# Tuning a minibinder against a Roseateles PilZ domain

The target is a PilZ domain-containing protein from an unclassified Roseateles bacterium. The site is a patch of strands and adjoining loops, faced by an 88-residue minibinder.

Target sequence: MSTEKDDRRSGSRQVLRTKAQLLFQEGLLLEARTLNLSISGMAIVADGPVAPGTTFALRCFLPVAGSKVELVTQARVVHSIFSNAEGGFAIGIVFVKPSVEVLSLISRALGASR

Starting binder: MSKEQKELAKKAKKLLKKIAKKKGVKIMKKGIRALILEDGIFVFVDFDKKGNIVSVSIGINASPDEEKLSKEEKELLKILKKLKKLLQ

Predicted structure:
């Protein structure tokens, strides 16, 4: 157990503060902002509550080599809590079935910070 | 600008409205129309104040189920891919 969990370099997170849109099945579009990015997910702040387990389409723009490149992928809410410090609902999300293109983009964005 | 680009944009707007209506999807705000075409295929279309399409974003999961797309959804996706290239 501990060795598998201790090899969590994939959980490294980079600060990312950009605008995002969350699109839900019923067509509701929420505006949000990102807090950080990892290969497996993000922390975001949304203006409304989103129940854990909810899936949605995420769009945001990642800084890559001095440009902004769009990220569009499916994600799922892992946890959600209102945060006075962030002034909204702090939401942890994981990417769902990310394509090779999405993973490559995220890796490049994370690598650019180094 | 080009006649092809204007015709594609007109077709895209028509299909977006038709598909949104069939899905019971509410009107999007702030100049964005967005749809989930199938579990794993997503489109975001940005409009300027005059109603012109200015940007197209398309997301596709690792294992998309494109066979479940309706004829209209397949046509929309094809047109949006062309428009995205023309808008770059």
């Amino acid at each position: 157990m501990s060795t598998e969990k201790d090899d969590r370099r994939s959980g490294s997170r980079q600060v990312l503060r950009t605008k995002a849109q969350l699109l839900f099945q019923e067509g509701l579009l929420l505006e949000a902002r990102t807090l950080n990015l990892s290969i497996s997910g993000m922390a975001i702040v949304a203006d409304g509550p989103v129940a854990p387990g909810t899936t949605f389409a995420l769009r945001c723009f990642l800084p890559v080599a001095g440009s902004k490149v769009e990220l569009v992928t499916q994600a799922r809410v892992v946890h959600s809590i209102f945060s006075n410090a962030e002034g909204g609902f702090a939401i942890g999300i994981v990417f769902v079935k990310p394509s090779v293109e999405v993973l490559s983009l995220i890796s490049r964005a994370l690598g650019a910070s180094r | 600008m080009s006649k092809e680009q204007k015709e594609l944009a007109k077709k895209a707007k028509k299909l977006l409205k038709k598909i949104a209506k069939k899905k019971g999807v509410k009107i999007m705000k702030k100049g964005i129309r967005a749809l989930i075409l199938e579990d794993g295929i997503f489109v975001f279309v940005d409009f300027d104040k005059k109603g012109n399409i200015v940007s197209v974003s398309i997301g596709i999961n690792a294992s998309p189920d494109e066979e479940k797309l309706s004829k209209e959804e397949k046509e929309l996706l094809k047109i949006l891919k062309k428009l995205k290239k023309l808008l770059q």

All structures and binding changes here are computed by a model, not measured. Each trial makes substitutions in the parent, the best binder so far.

## V56E

Binder Val56, in strand 3, only grazes target Glu70. Does V56E leave binding better or worse than the parent's?

Prediction: Much worse. The model finds no reliable pose. Glutamate may repel Glu70 or unsettle a strand that valine suits.

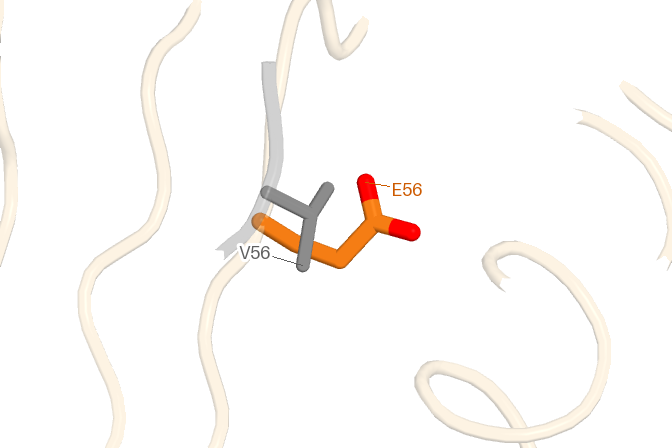
V56E, with no target residue near enough to draw; close-ups show old side chains in gray, new ones in orange and target residues in blue. Each close-up shows one of several predicted models, with close polar atoms joined by dashes; the text counts only contacts that most of the models share.

## P64G

Binder Pro64, in a loop, has no lasting target contact. How does P64G fare against the parent?

Prediction: It fares better and becomes the parent. Glycine makes no steady contact either, but binder Ala62 now packs against target Lys97. A more flexible backbone may let the loop settle.

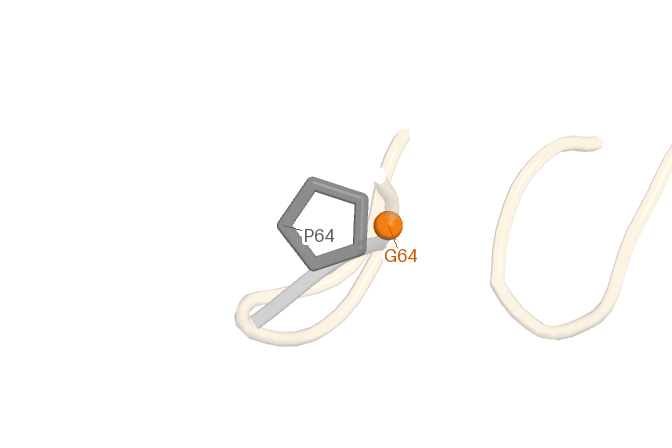
P64G, with no target residue near enough to draw.

## K29P, F42Y and D46Q

Binder loop residue Lys29 rests on target Leu29. In strand 2, Phe42 covers target Ala57, Val72 and Gln74, and Asp46 pairs with target Arg59. Is there any binding benefit?

Prediction: None; the set is a large liability. Tyr42 hydrogen-bonds to Gln74 but leaves Val72, while Pro29 and Gln46 lose their partners. The missing salt bridge and packing could both matter.

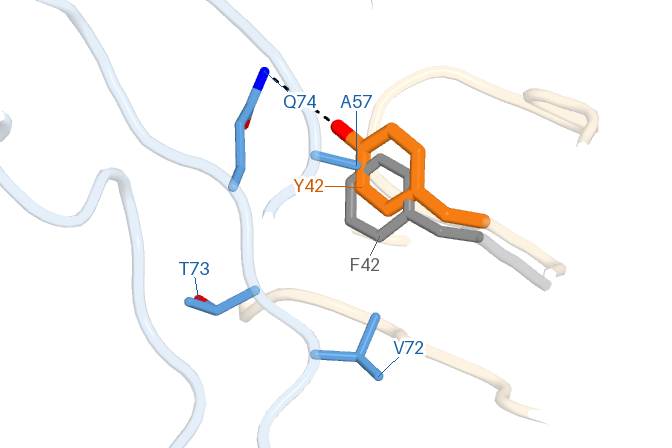
F42Y beside target Ala57, Val72, Thr73 and Gln74.

## A62S

Binder Ala62, in a loop, packs against target Lys97, and their backbones share a hydrogen bond. Does A62S bind more tightly than the parent?

Prediction: No, about as tightly, so the parent stays. Serine keeps that bond and adds another to the Lys97 backbone, perhaps only offsetting lost packing there and between binder Lys29 and target Leu29.

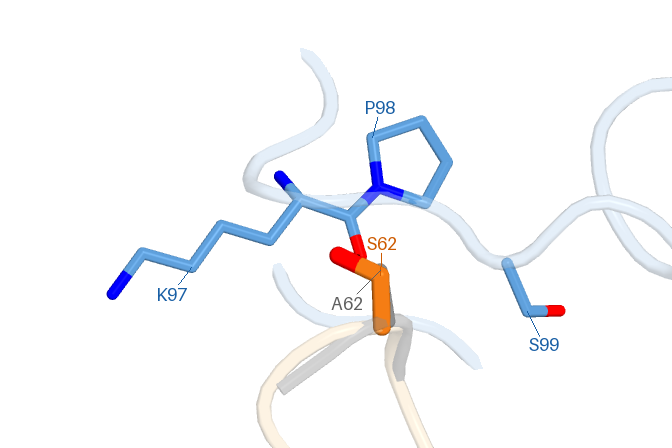
A62S beside target Lys97, Pro98 and Ser99.

## K30H

Binder Lys30 is a loop residue without a steady partner. Does K30H retain less affinity than the parent?

Prediction: No, about the same, and it is not kept. Histidine finds no partner either, and binder Lys29 slips off target Leu29, apparently at little cost.

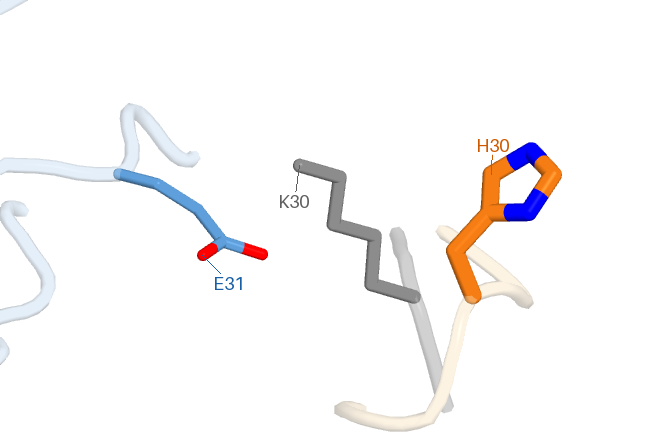
K30H near target Glu31.

## V25I, K30A and F44R

In binder loops, Val25 lies against target Glu26 and Gly27, while Lys30 is unpaired. Phe44, in strand 2, spans target Leu23, Ala57, Arg59 and Val72. Is binding better or worse with these substitutions?

Prediction: Far worse, with no dependable pose. Arg44 is the likeliest cause, since it brings positive charge onto a largely hydrophobic patch beside Arg59.

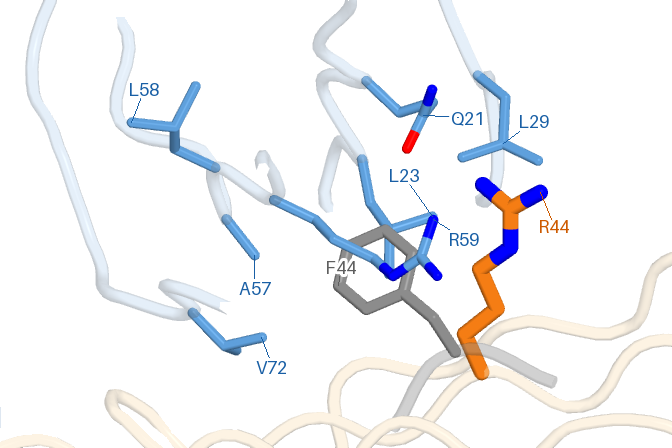
F44R among target Leu23, Ala57, Arg59 and Val72.

## V25I, A34L and V56A

Binder Val25 contacts target Glu26 and Gly27, Ala34 in strand 1 sits on target Leu23, and Val56 brushes target Glu70. How does this variant fare?

Prediction: It fares much worse. Leu34 reaches target Leu23, Phe24, Gln25 and Ala57, but binder Ile32 loses target Gln21 and Leu29. Ile25 and Ala56 contribute little contact. Leucine's bulk may displace its neighbors, or alanine may weaken strand 3.

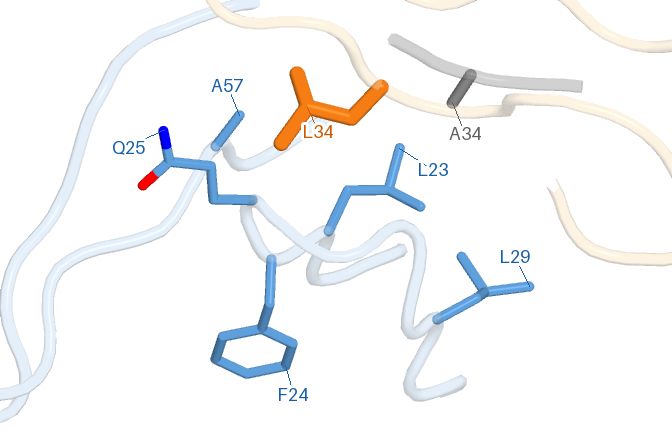
A34L beside target Leu23, Phe24, Gln25 and Ala57.

## F44Q and I60T

Binder Phe44 covers the patch around target Leu23 and Val72, while Ile60, in strand 3, skims target Ser99. Do these substitutions bring any benefit?

Prediction: None; they do great harm, and no convincing complex forms. Both replace hydrophobic side chains with polar ones, plausibly weakening the interface, the fold or both.

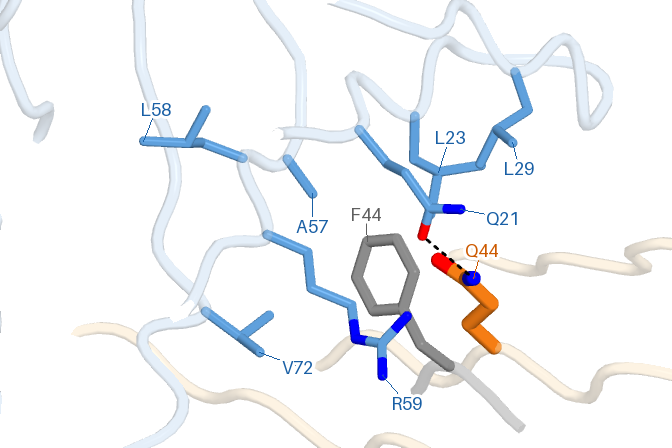
F44Q among target Leu23, Ala57, Arg59 and Val72.

## K30T, F44W and K84Y

Binder Lys30 is unpaired, Phe44 occupies the hydrophobic patch, and Lys84, in helix 2, forms a salt bridge with target Glu70. Does this variant bind more tightly?

Prediction: No, far less tightly. Trp44 picks up target Gln21 and Leu29 but gives up Val72, and neither Thr30 nor Tyr84 holds a contact. An oversized ring and the broken salt bridge are both suspects.

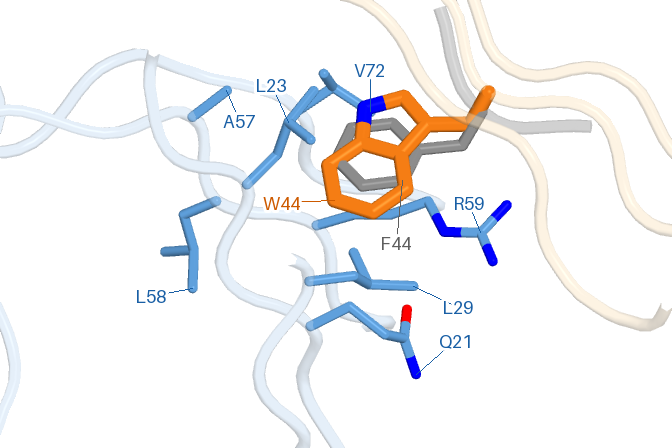
F44W among target Gln21, Leu23, Leu29, Arg59 and Val72.

## K29R, A34D and S57T

Binder Lys29 and Ala34 rest on target Leu29 and Leu23, respectively. Ser57, in strand 3, hydrogen-bonds to target Arg59 and Glu70. Does this variant retain less affinity?

Prediction: Yes, much less. The pose shifts, Arg29 and Asp34 leave their leucines, and Thr57 keeps only the Arg59 bond while packing against Arg59 and Val72. Aspartate's charge probably suits Leu23 poorly.

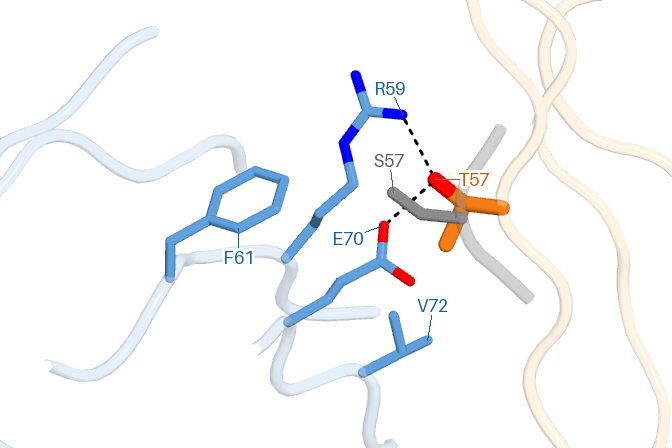
S57T beside target Arg59, Phe61, Glu70 and Val72.

## F42M, S55I and N61T

Binder Phe42 covers target Ala57, Val72 and Gln74, and Ser55, in strand 3, has no steady contact. Loop residue Asn61 hydrogen-bonds to target Gln74 and leans on Lys97. Is binding better or worse?

Prediction: Better, and all three enter the parent. Met42 packs against target Ala57, Val72 and Thr73, Ile55 grazes Arg59 and Phe61, and Thr61 rests on Gln74. Binder Ser57 loses its bond to target Glu70. Better nonpolar fit may outweigh the lost hydrogen bonds, though no substitution can be credited alone.

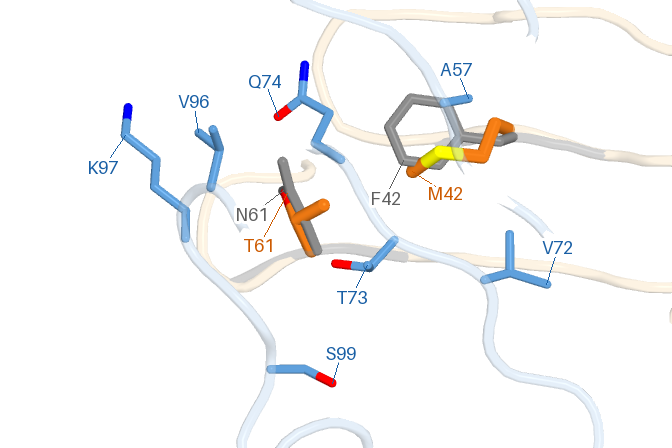
F42M and N61T near target Ala57, Val72, Thr73, Gln74 and Lys97.

## K30R, A34N and G59N

Binder Lys30 now brushes target Glu31, Ala34 sits on target Leu23, and Gly59, in strand 3, just reaches target Val72. How does this variant compare with the parent?

Prediction: It fares far worse, without a reliable pose. Asparagine may be too large or polar where alanine and glycine allow a close approach.

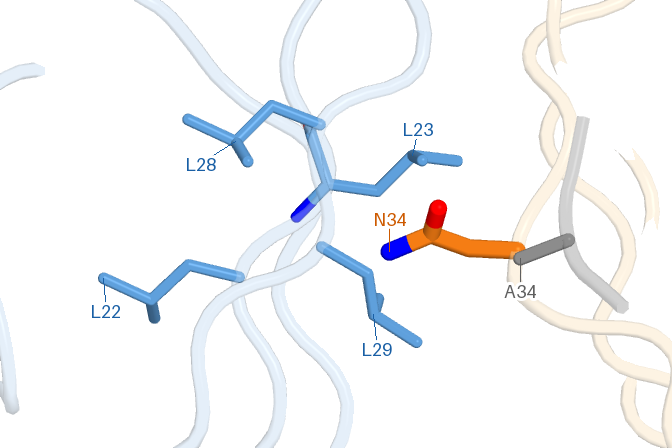
A34N, laid onto the parent's pose, near target Leu22, Leu23, Leu28 and Leu29.

## F44L and A62P

Binder Phe44 fills the hydrophobic patch, and Ala62 bonds backbone to backbone with target Lys97. Is there any benefit here?

Prediction: None; the loss is large, and the model cannot place the binder confidently. Leucine offers less surface than phenylalanine, and proline lacks a backbone NH to donate. Either could be responsible.

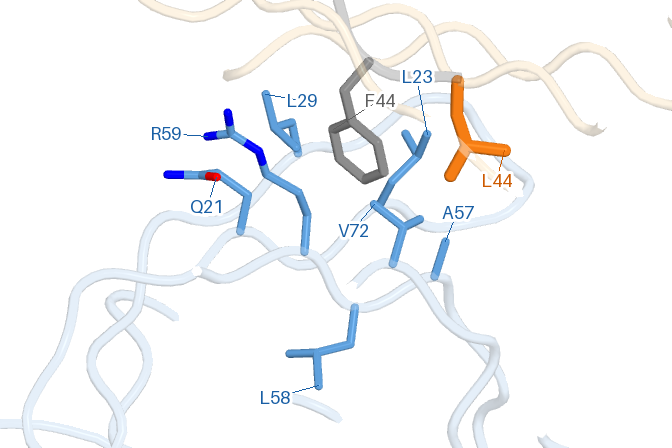
F44L among target Leu23, Ala57, Arg59 and Val72.

## M28R and A62S

Binder loop residue Met28 has no steady contact in this parent, and Ala62 holds target Lys97. Does this pair bind more tightly?

Prediction: Yes, more tightly, and both are kept. Arg28 forms a salt bridge with target Glu31, packs against target Leu29 and hydrogen-bonds to its backbone. Ser62 again adds a bond to Lys97, and binder Lys26 gains a backbone bond to target Glu26. A62S alone was neutral in an earlier parent, which suggests, without proving, that arginine drives the gain.

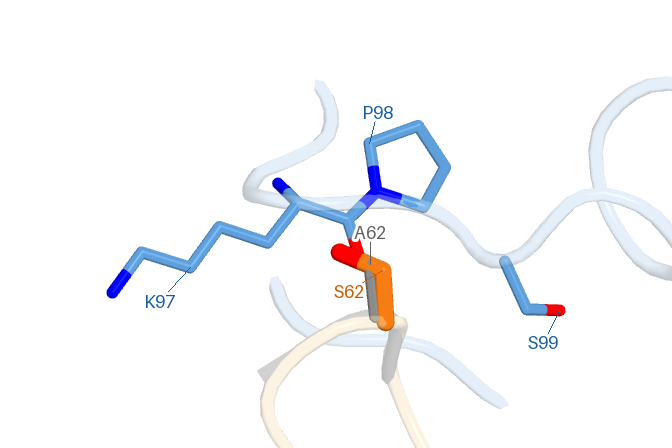
A62S beside target Lys97, Pro98 and Ser99.

## A34E and F44Q

Binder Ala34 and Phe44 both contact target Leu23, with Phe44 now also covering Gln21, Leu29, Ala57, Arg59 and Val72. Does this variant retain less affinity?

Prediction: Yes, far less, and no credible pose remains. Burying charged and polar groups against Leu23 is probably costly.

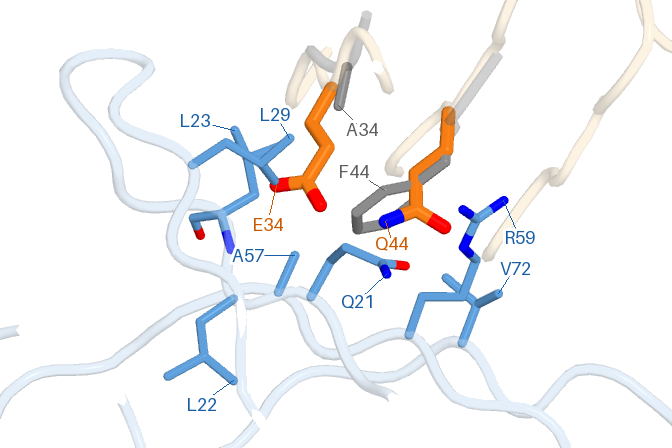
F44Q and A34E, laid onto the parent's pose, near target Leu23, Leu29, Ala57 and Val72.

## I36L, S57N and S63R

Binder Ile36, in strand 1, packs against target Leu23, Gln25 and Ala57. Ser57 bonds to target Arg59, and loop residue Ser63 touches target Lys97. Is binding better or worse?

Prediction: Much worse, with no settled pose. Leucine changes the packing shape, asparagine may crowd Arg59, and arginine may repel Lys97; their effects cannot be separated.

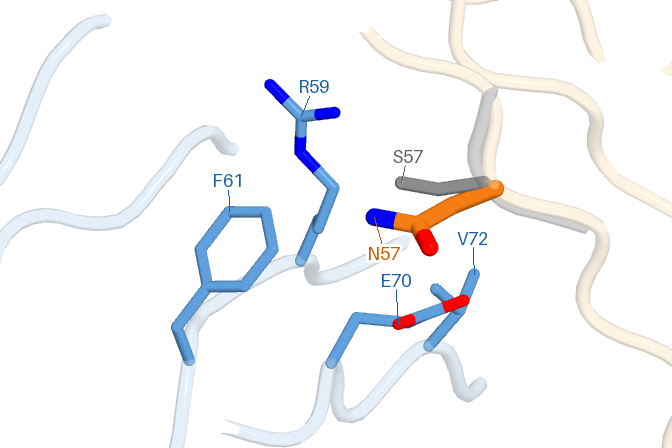
S57N, laid onto the parent's pose, near target Arg59, Phe61, Glu70 and Val72.

## G40Q and I55V

Binder loop residue Gly40 skims target Gln74, and Ile55 now packs against target Phe61. How does this pair fare?

Prediction: About equally, so the parent stays. Gln40 grazes target Lys97, Val55 lightly touches target Arg59 and Phe61, and binder Asp39 now bonds to target Gln74 through backbone. These edge positions seem tolerant.

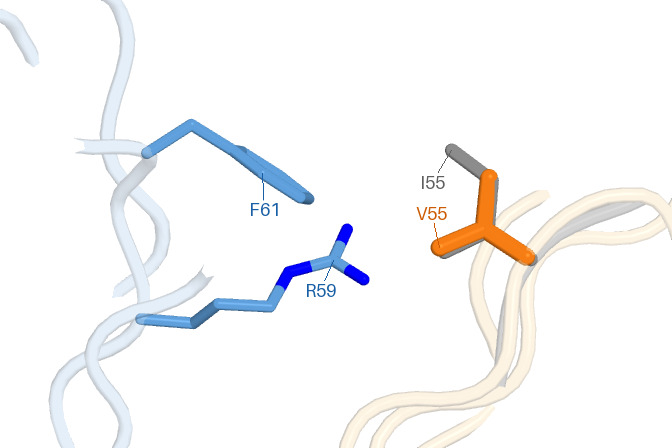
I55V beside target Arg59 and Phe61.

## What this target wants from a binder

The best design carries M28R, F42M, S55I, N61T, A62S and P64G. It is predicted to bind far better than the start, with a confidently modelled interface.

Final binder: MSKEQKELAKKAKKLLKKIAKKKGVKIRKKGIRALILEDGIMVFVDFDKKGNIVIVSIGITSSGDEEKLSKEEKELLKILKKLKKLLQ

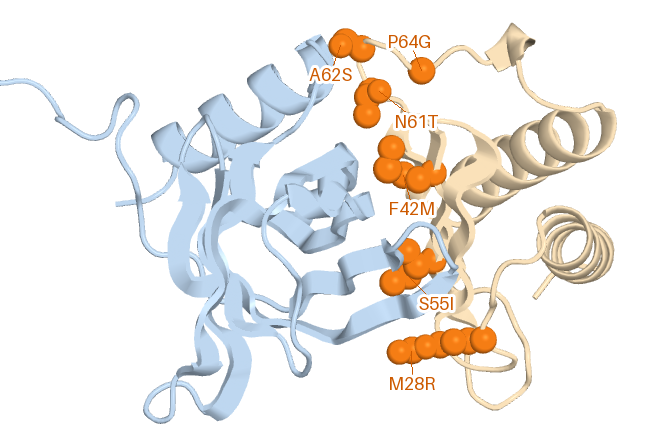
The final complex, with the target pale blue, the binder pale orange and side chains changed from the start as orange spheres.

The predictions favor a hydrophobic center: binder Phe44, Met42, Ile32, Ile36 and a small Ala34 over target Leu23, Leu29, Ala57 and Val72. Every variant replacing Phe44 or Ala34 fares far worse, though each also carries other substitutions.

Around that center, they favor complementary charges, with binder Arg28, Asp46 and Lys84 meeting target Glu31, Arg59 and Glu70, respectively. Binder Ser57 hydrogen-bonds to target Arg59, and Asp39 to Gln74. Target Lys97 is held by the small binder residues Thr61, Ser62 and Ser63, with a flexible Gly64 nearby.

The models argue against charge or polarity in the center, extra bulk at binder positions 34 and 44, glutamate at 56 and, less certainly, proline at 62 or broken salt bridges. An added contact alone does not ensure a predicted gain.